Client: The site on this PqqD family protein from Paracoccaceae combines an exposed strand edge, hydrophobic side chains and a helix bearing both charges. How does a nanobody satisfy all of that?

The target: MSYVVSPDCVACDVDGGLAILNLKTNLYFGLDEVGAEVWGLLKEPTSVPELAQSIASNFEVSQAECENDISRLLDEMAQNGLVVRA

The starting nanobody: QVQLVESGGGLVQAGGSLRLSCGASGTILSDYNMGWYRQASGKQRELVASIYFPSMIAYADSVKGRFTISRDNAKNTVYLQMNSLKPEDTAVYYCKAKEYDPDDSDFYWGQGTQVTVSS

Backbone model:
């Protein structure tokens, strides 16, 4: 299963992370440094294992823990219209 | 048994600030999606701010830039810092906790705390 950022969102780099406006809901979202990295990788369709591999390597954490955290983050992002399944 | 208790509400003049707190007993809030909602008299309850595990935050457009949600896991407490308050912010503010569970929508509400902003 792959995800990609929603075309309905606009994002702006901010200190320590990313700000995202969902133009359909008018909600503003903030992501930390790890979440901003996930967003950047999802500008192309990317799977959870691929995300976890990249994030775990960059932040020196185990891939298993990273897959769990990224899966939860993507569930929350999808429920809020920030990403869509590709 | 999870119980949420809000505090920090009160009467404040427009332009002022308040900090709301939501503490919990019976659970550890760090794994919960936490939110602040508000309900003005005669209106529907609306989302103000949310903090999602692991680190995503959301704000309603009407409060963005003025309100800040934060979490202090050591104190098992979630905060709402409200700056530049307007009379339109007058409402009862409720804390909500929702455990992440793909099969379930279990959630808990606090009792609410009144915020009144005078002009």
């Amino acid at each position: 299963m792959s995800y990609v950022v929603s075309p309905d969102c606009v994002a702006c780099d901010v200190d320590g992370g990313l700000a995202i406006l969902n133009l359909k809901t008018n909600l503003y979202f903030g992501l930390d440094e790890v979440g901003a990295e996930v967003w950047g990788l999802l500008k192309e369709p990317t799977s959870v294992p691929e995300l976890a591999q990249s994030i775990a390597s960059n932040f020196e954490v185990s891939q298993a823990e990273c897959e769990n955290d990224i899966s939860r983050l993507l569930d929350e992002m999808a429920q809020n219209g920030l990403v869509v399944r590709a | 048994q999870v119980q949420l208790v809000e505090s920090g509400g009160g009467l404040v003049q427009a332009g002022g600030s308040l900090r709301l707190s939501c503490g919990a007993s019976g659970t550890i809030l760090s794994d919960y999606n936490m939110g602040w909602y508000r309900q003005a008299s005669g209106k529907q309850r609306e989302l103000v701010a949310s903090i999602y595990f692991p680190s995503m935050i959301a704000y309603a457009d009407s409060v963005k830039g003025r309100f800040t949600i934060s979490r202090d896991n050591a104190k098992n407490t979630v905060y709402l810092q409200m700056n530049s308050l307007k009379p339109e912010d007058t409402a009862v503010y409720y804390c909500k906790a929702k455990e992440y569970d793909p099969d379930d929508s279990d959630f808990y509400w606090g009792q609410g705390t009144q915020v009144t902003v005078s002009s």

Consultant: Every structure and binding effect here is computed rather than measured. Numbering is sequential along each chain, not an antibody scheme. The nanobody's CDR2 pairs backbone to backbone with target Tyr28 and Gly30, while all three CDRs reach the helix around target Arg72 and Glu76.

Client: Does the M56L variant, in CDR2, gain or lose affinity?

Consultant: It is predicted to lose affinity. Binder Met56 nestles among target Phe29, Leu31, Glu76 and Met77. Leucine keeps those neighbours and adds target Leu82, so the contacts don't explain the loss. Perhaps flexible, unbranched methionine fits better.

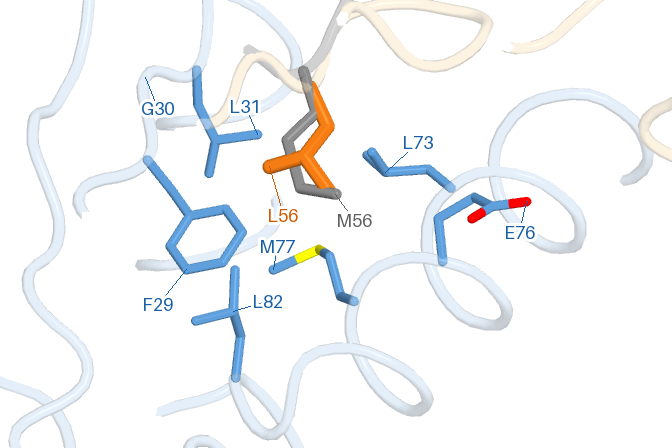
M56L near target Phe29, Leu31, Glu76, Met77 and Leu82, with the old side chain gray, the new one orange and target residues blue. In every panel, a dashed line is a polar contact in that particular model; the text follows the consensus of the predictions, so the two can differ.

Client: Would K98R, in CDR3, improve, impair or maintain binding?

Consultant: It likely improves predicted binding, and becomes the current lead. The lysine has no lasting target contact, whereas arginine grazes target Gln79. Its longer reach may help, though that is thin evidence.

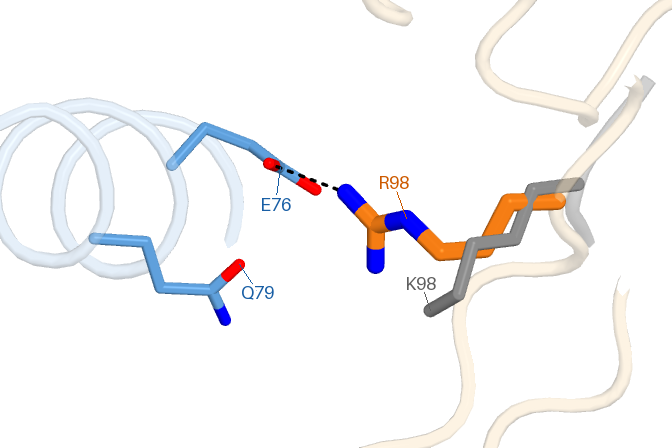
K98R beside target Glu76 and Gln79.

Client: Up, down or flat for Y100F, also in CDR3?

Consultant: Sharply down, in the prediction. Both rings rest against target Arg72, but phenylalanine lacks the hydroxyl that hydrogen-bonds to target Asp75, a plausible cause. Binder Asp31 also loses its backbone hydrogen bond to target Arg72.

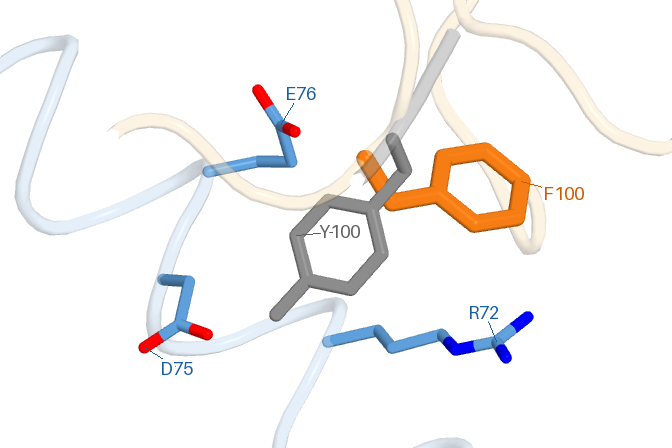
Y100F with target Arg72, Asp75 and Glu76.

Client: Does Y52L, in CDR2, gain or lose against the current lead?

Consultant: It loses much predicted affinity. Leucine still meets target Glu76 but cannot make tyrosine's hydrogen bond to target Asn80, which probably matters. Binder Pro54 settles against target Leu73, while binder Asp31 loses its bond to target Arg72.

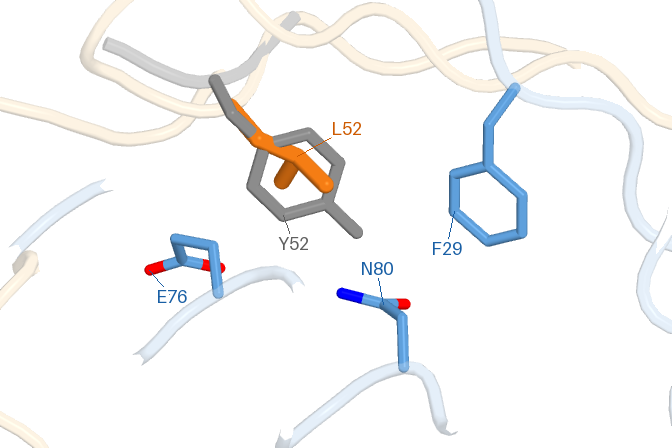
Y52L with target Phe29, Glu76 and Asn80.

Client: What is your estimate for F53W with Y59F, both in CDR2?

Consultant: They are expected to impair binding. Tryptophan keeps the contact with target Arg72 and reaches Asp69, while binder Phe59 retains the backbone pairing with target Tyr28 and now leans on it. Binder Pro54 and Ile57 gain packing too, but framework Asp61 loses a backbone bond to target Asn26. Extra packing guarantees nothing, and neither mutation can be blamed alone.

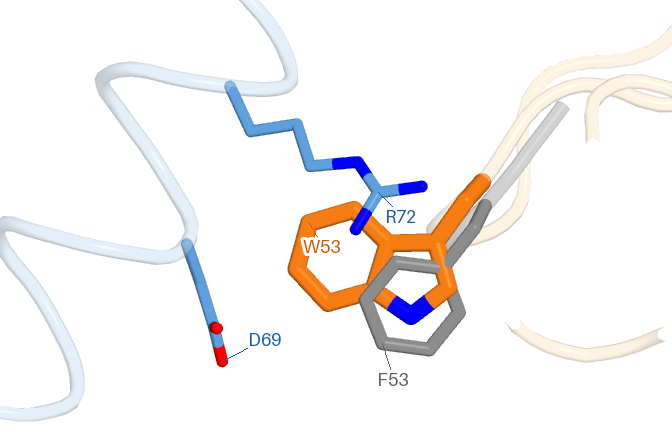
F53W beside target Asp69 and Arg72.

Client: Which way does binding go with F53Q plus M56N?

Consultant: Far down, as modelled, with no reliable placement of the nanobody. In the current lead, binder Phe53 covers target Arg72, and binder Met56 occupies a largely hydrophobic patch. Smaller, polar amides are presumably poor substitutes.

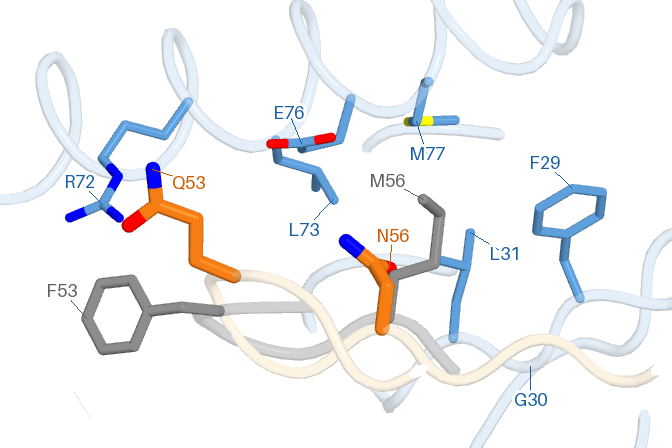
F53Q and M56N laid onto the earlier design's pose, near target Phe29, Leu31, Arg72 and Met77.

Client: Is affinity gained or lost with Y52G and F53M?

Consultant: A great deal is predicted to be lost, and the binding arrangement becomes uncertain. Two adjacent rings disappear, one from beside target Glu76 and Asn80, and one from beside target Arg72. Glycine may also loosen the loop.

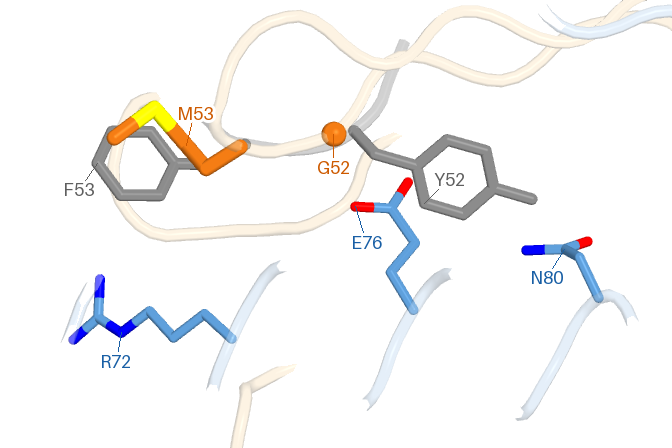
Y52G and F53M with target Arg72, Glu76 and Asn80.

Client: Would I57R, in CDR2, help or hurt?

Consultant: It likely hurts predicted binding badly. The backbone bond to target Gly30 survives, binder Pro54 gains contact with target Leu73, and binder Asp31 loses its bond to target Arg72. That hardly explains so large a drop; a long, charged side chain may be unwelcome beside the paired strands.

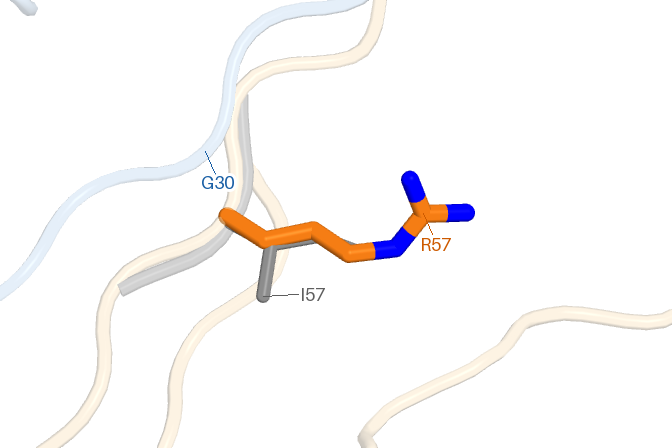
I57R beside target Gly30.

Client: Up, down or flat for N33E in CDR1 with A58I in CDR2?

Consultant: Steeply down by prediction, leaving no trustworthy pose. In the current lead, binder Asn33 hydrogen-bonds to target Glu76, which could repel a glutamate. Binder Ala58 sits against target Phe29, where isoleucine may be too bulky. Either or both could be responsible.

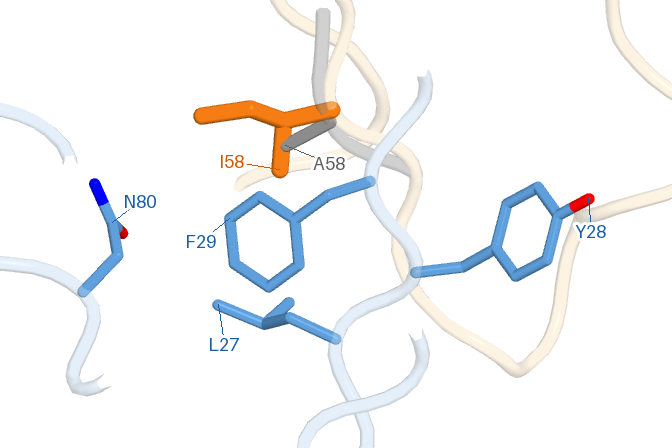
A58I among target Leu27, Tyr28, Phe29 and Asn80.

Client: Does R98G gain or lose affinity?

Consultant: It loses computed affinity. Glycine gives up arginine's light touch on target Gln79 and may make CDR3 floppier. The current lead keeps Arg98.

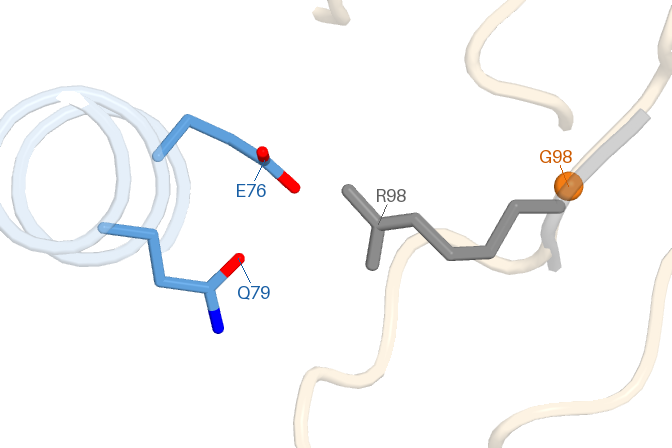
R98G with target Glu76 and Gln79.

Client: Does the variant with Y52Q and A58F improve, impair or maintain binding?

Consultant: The expectation is severe impairment, with no dependable pose. Glutamine may not reproduce tyrosine's contacts with target Glu76 and Asn80, and phenylalanine may crowd target Phe29 where alanine fits.

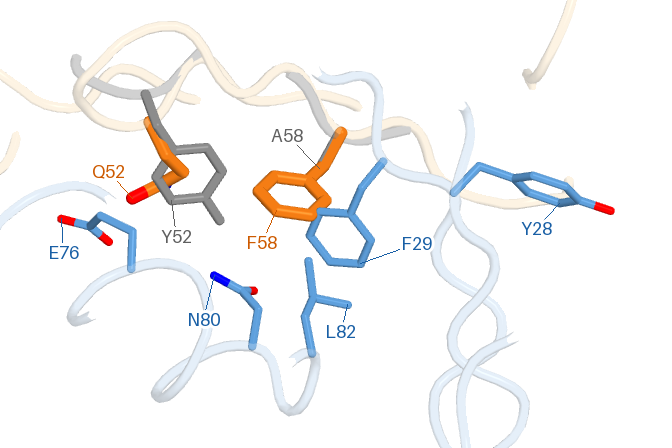
Y52Q and A58F laid onto the earlier design's pose, near target Tyr28, Phe29, Glu76 and Asn80.

Client: Up, down or flat for N33V?

Consultant: Far down, in the prediction. Unlike asparagine, valine only brushes target Glu76, probably depriving that carboxylate of a useful hydrogen-bond donor. Binder Ser55 gains a backbone bond to target Asp32, but binder Asp31 loses its bond to target Arg72, and binder Met56 its packing against target Met77.

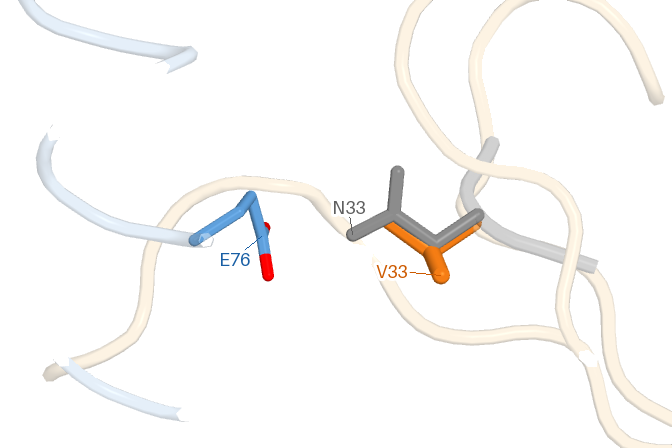
N33V beside target Glu76.

Client: Do F53I and Y100F together gain or lose affinity?

Consultant: They lose heavily, as modelled. Isoleucine merely skims target Arg72 and Glu76, whereas the ring it replaces lies against Arg72. Binder Phe100 keeps its contact with target Arg72 but has no bond to Asp75, and binder Asp31 again loses its backbone bond. Y100F alone is already very damaging, so isoleucine's share is unclear.

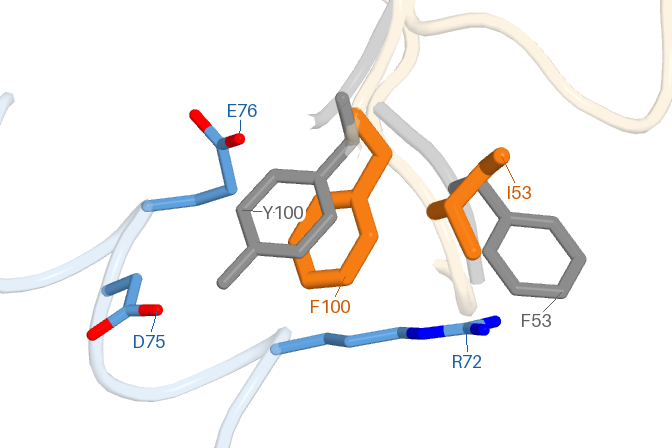
F53I and Y100F with target Arg72, Asp75 and Glu76.

Client: What would you estimate for P54L with I57T, both in CDR2?

Consultant: They likely improve predicted binding, and both join Arg98 in the current lead. Proline only grazes target Asp69, whereas leucine rests on hydrophobic target Leu73. Threonine keeps the backbone pairing with target Gly30 and adds a side-chain hydrogen bond to that residue's backbone. Binder Phe53 also gains target Asp69 and Leu73. In exchange, binder Tyr52 loses packing with target Glu76, binder Met56 with target Phe29, and binder Asp31 drops its bond to target Arg72, which therefore seems dispensable. The credit belongs to the pair.

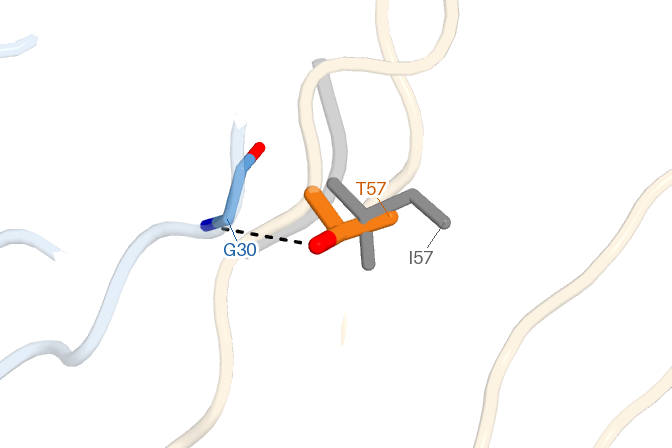
I57T beside target Gly30.

Client: Up, down or flat for Y52L with A58H?

Consultant: Far down, by prediction, and no pose is convincing. Tyrosine's packing and hydrogen bond with target Asn80 are given up, and histidine may crowd target Phe29. Y52L fares badly alone, so histidine's effect is unresolved.

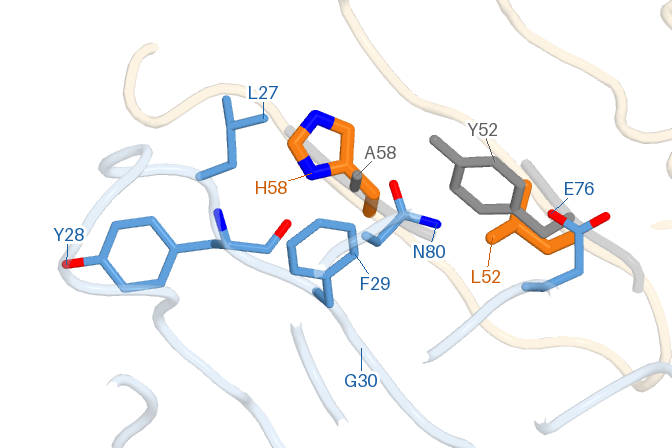
Y52L and A58H near target Tyr28, Phe29, Glu76 and Asn80.

Client: Does S55D, in CDR2, gain or lose affinity?

Consultant: It gains predicted affinity and is kept. Serine lightly touches target Gly30 and Asp32, and aspartate only Gly30. The contacts don't explain the gain, especially with an acidic target residue nearby.

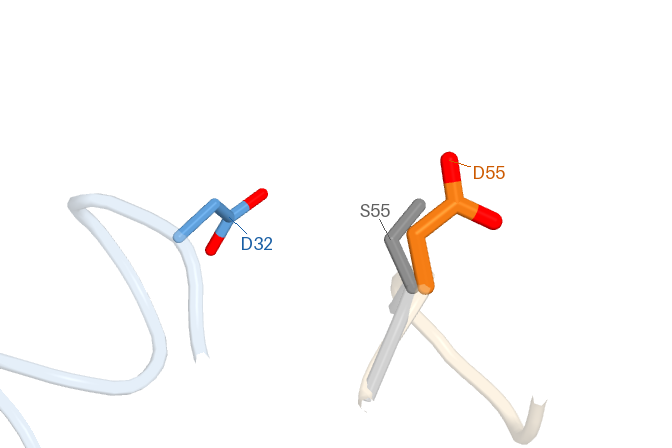
S55D beside target Asp32.

Client: Which design comes out best overall?

Consultant: The one carrying P54L, S55D, I57T and K98R. It is predicted to bind far better than the start, with a confidently modelled interface.

Its sequence: QVQLVESGGGLVQAGGSLRLSCGASGTILSDYNMGWYRQASGKQRELVASIYFLDMTAYADSVKGRFTISRDNAKNTVYLQMNSLKPEDTAVYYCKAREYDPDDSDFYWGQGTQVTVSS

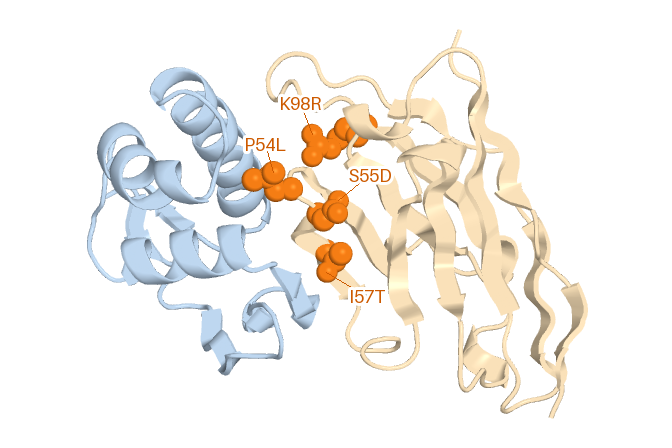
The whole final complex, with the target pale blue, the binder pale orange and side chains that differ from the start as orange spheres.

Client: So what does this target want from a binder?

Consultant: Along the strand edge, the predictions favor backbone pairing from binder positions 57 and 59 to target Gly30 and Tyr28, with threonine at 57 adding a hydrogen bond. Small binder Ala58 fits against target Phe29, although larger residues there appear only alongside other mutations. Framework Leu47 meets target Leu27, and framework Asp61 and Lys64 meet target Tyr28.

On the hydrophobic surface, they favor binder Met56 against target Leu31, Leu73 and Met77, and binder Phe53 across target Asp69, Arg72 and Leu73. Binder Leu54, introduced with Thr57, also covers target Leu73.

Along the helix, they favor hydrogen-bonding side chains: binder Asn33 for target Glu76, and binder Tyr52 for target Asn80. Tyrosine is preferred at binder position 100, against target Arg72, though its bond to Asp75 is not evident in the final design. Binder Arg98 and Asp55 help for less obvious reasons.

The predictions argue against removing those hydrogen-bonding groups, replacing binder Met56 or Phe53, and placing arginine at 57 or glycine at 98.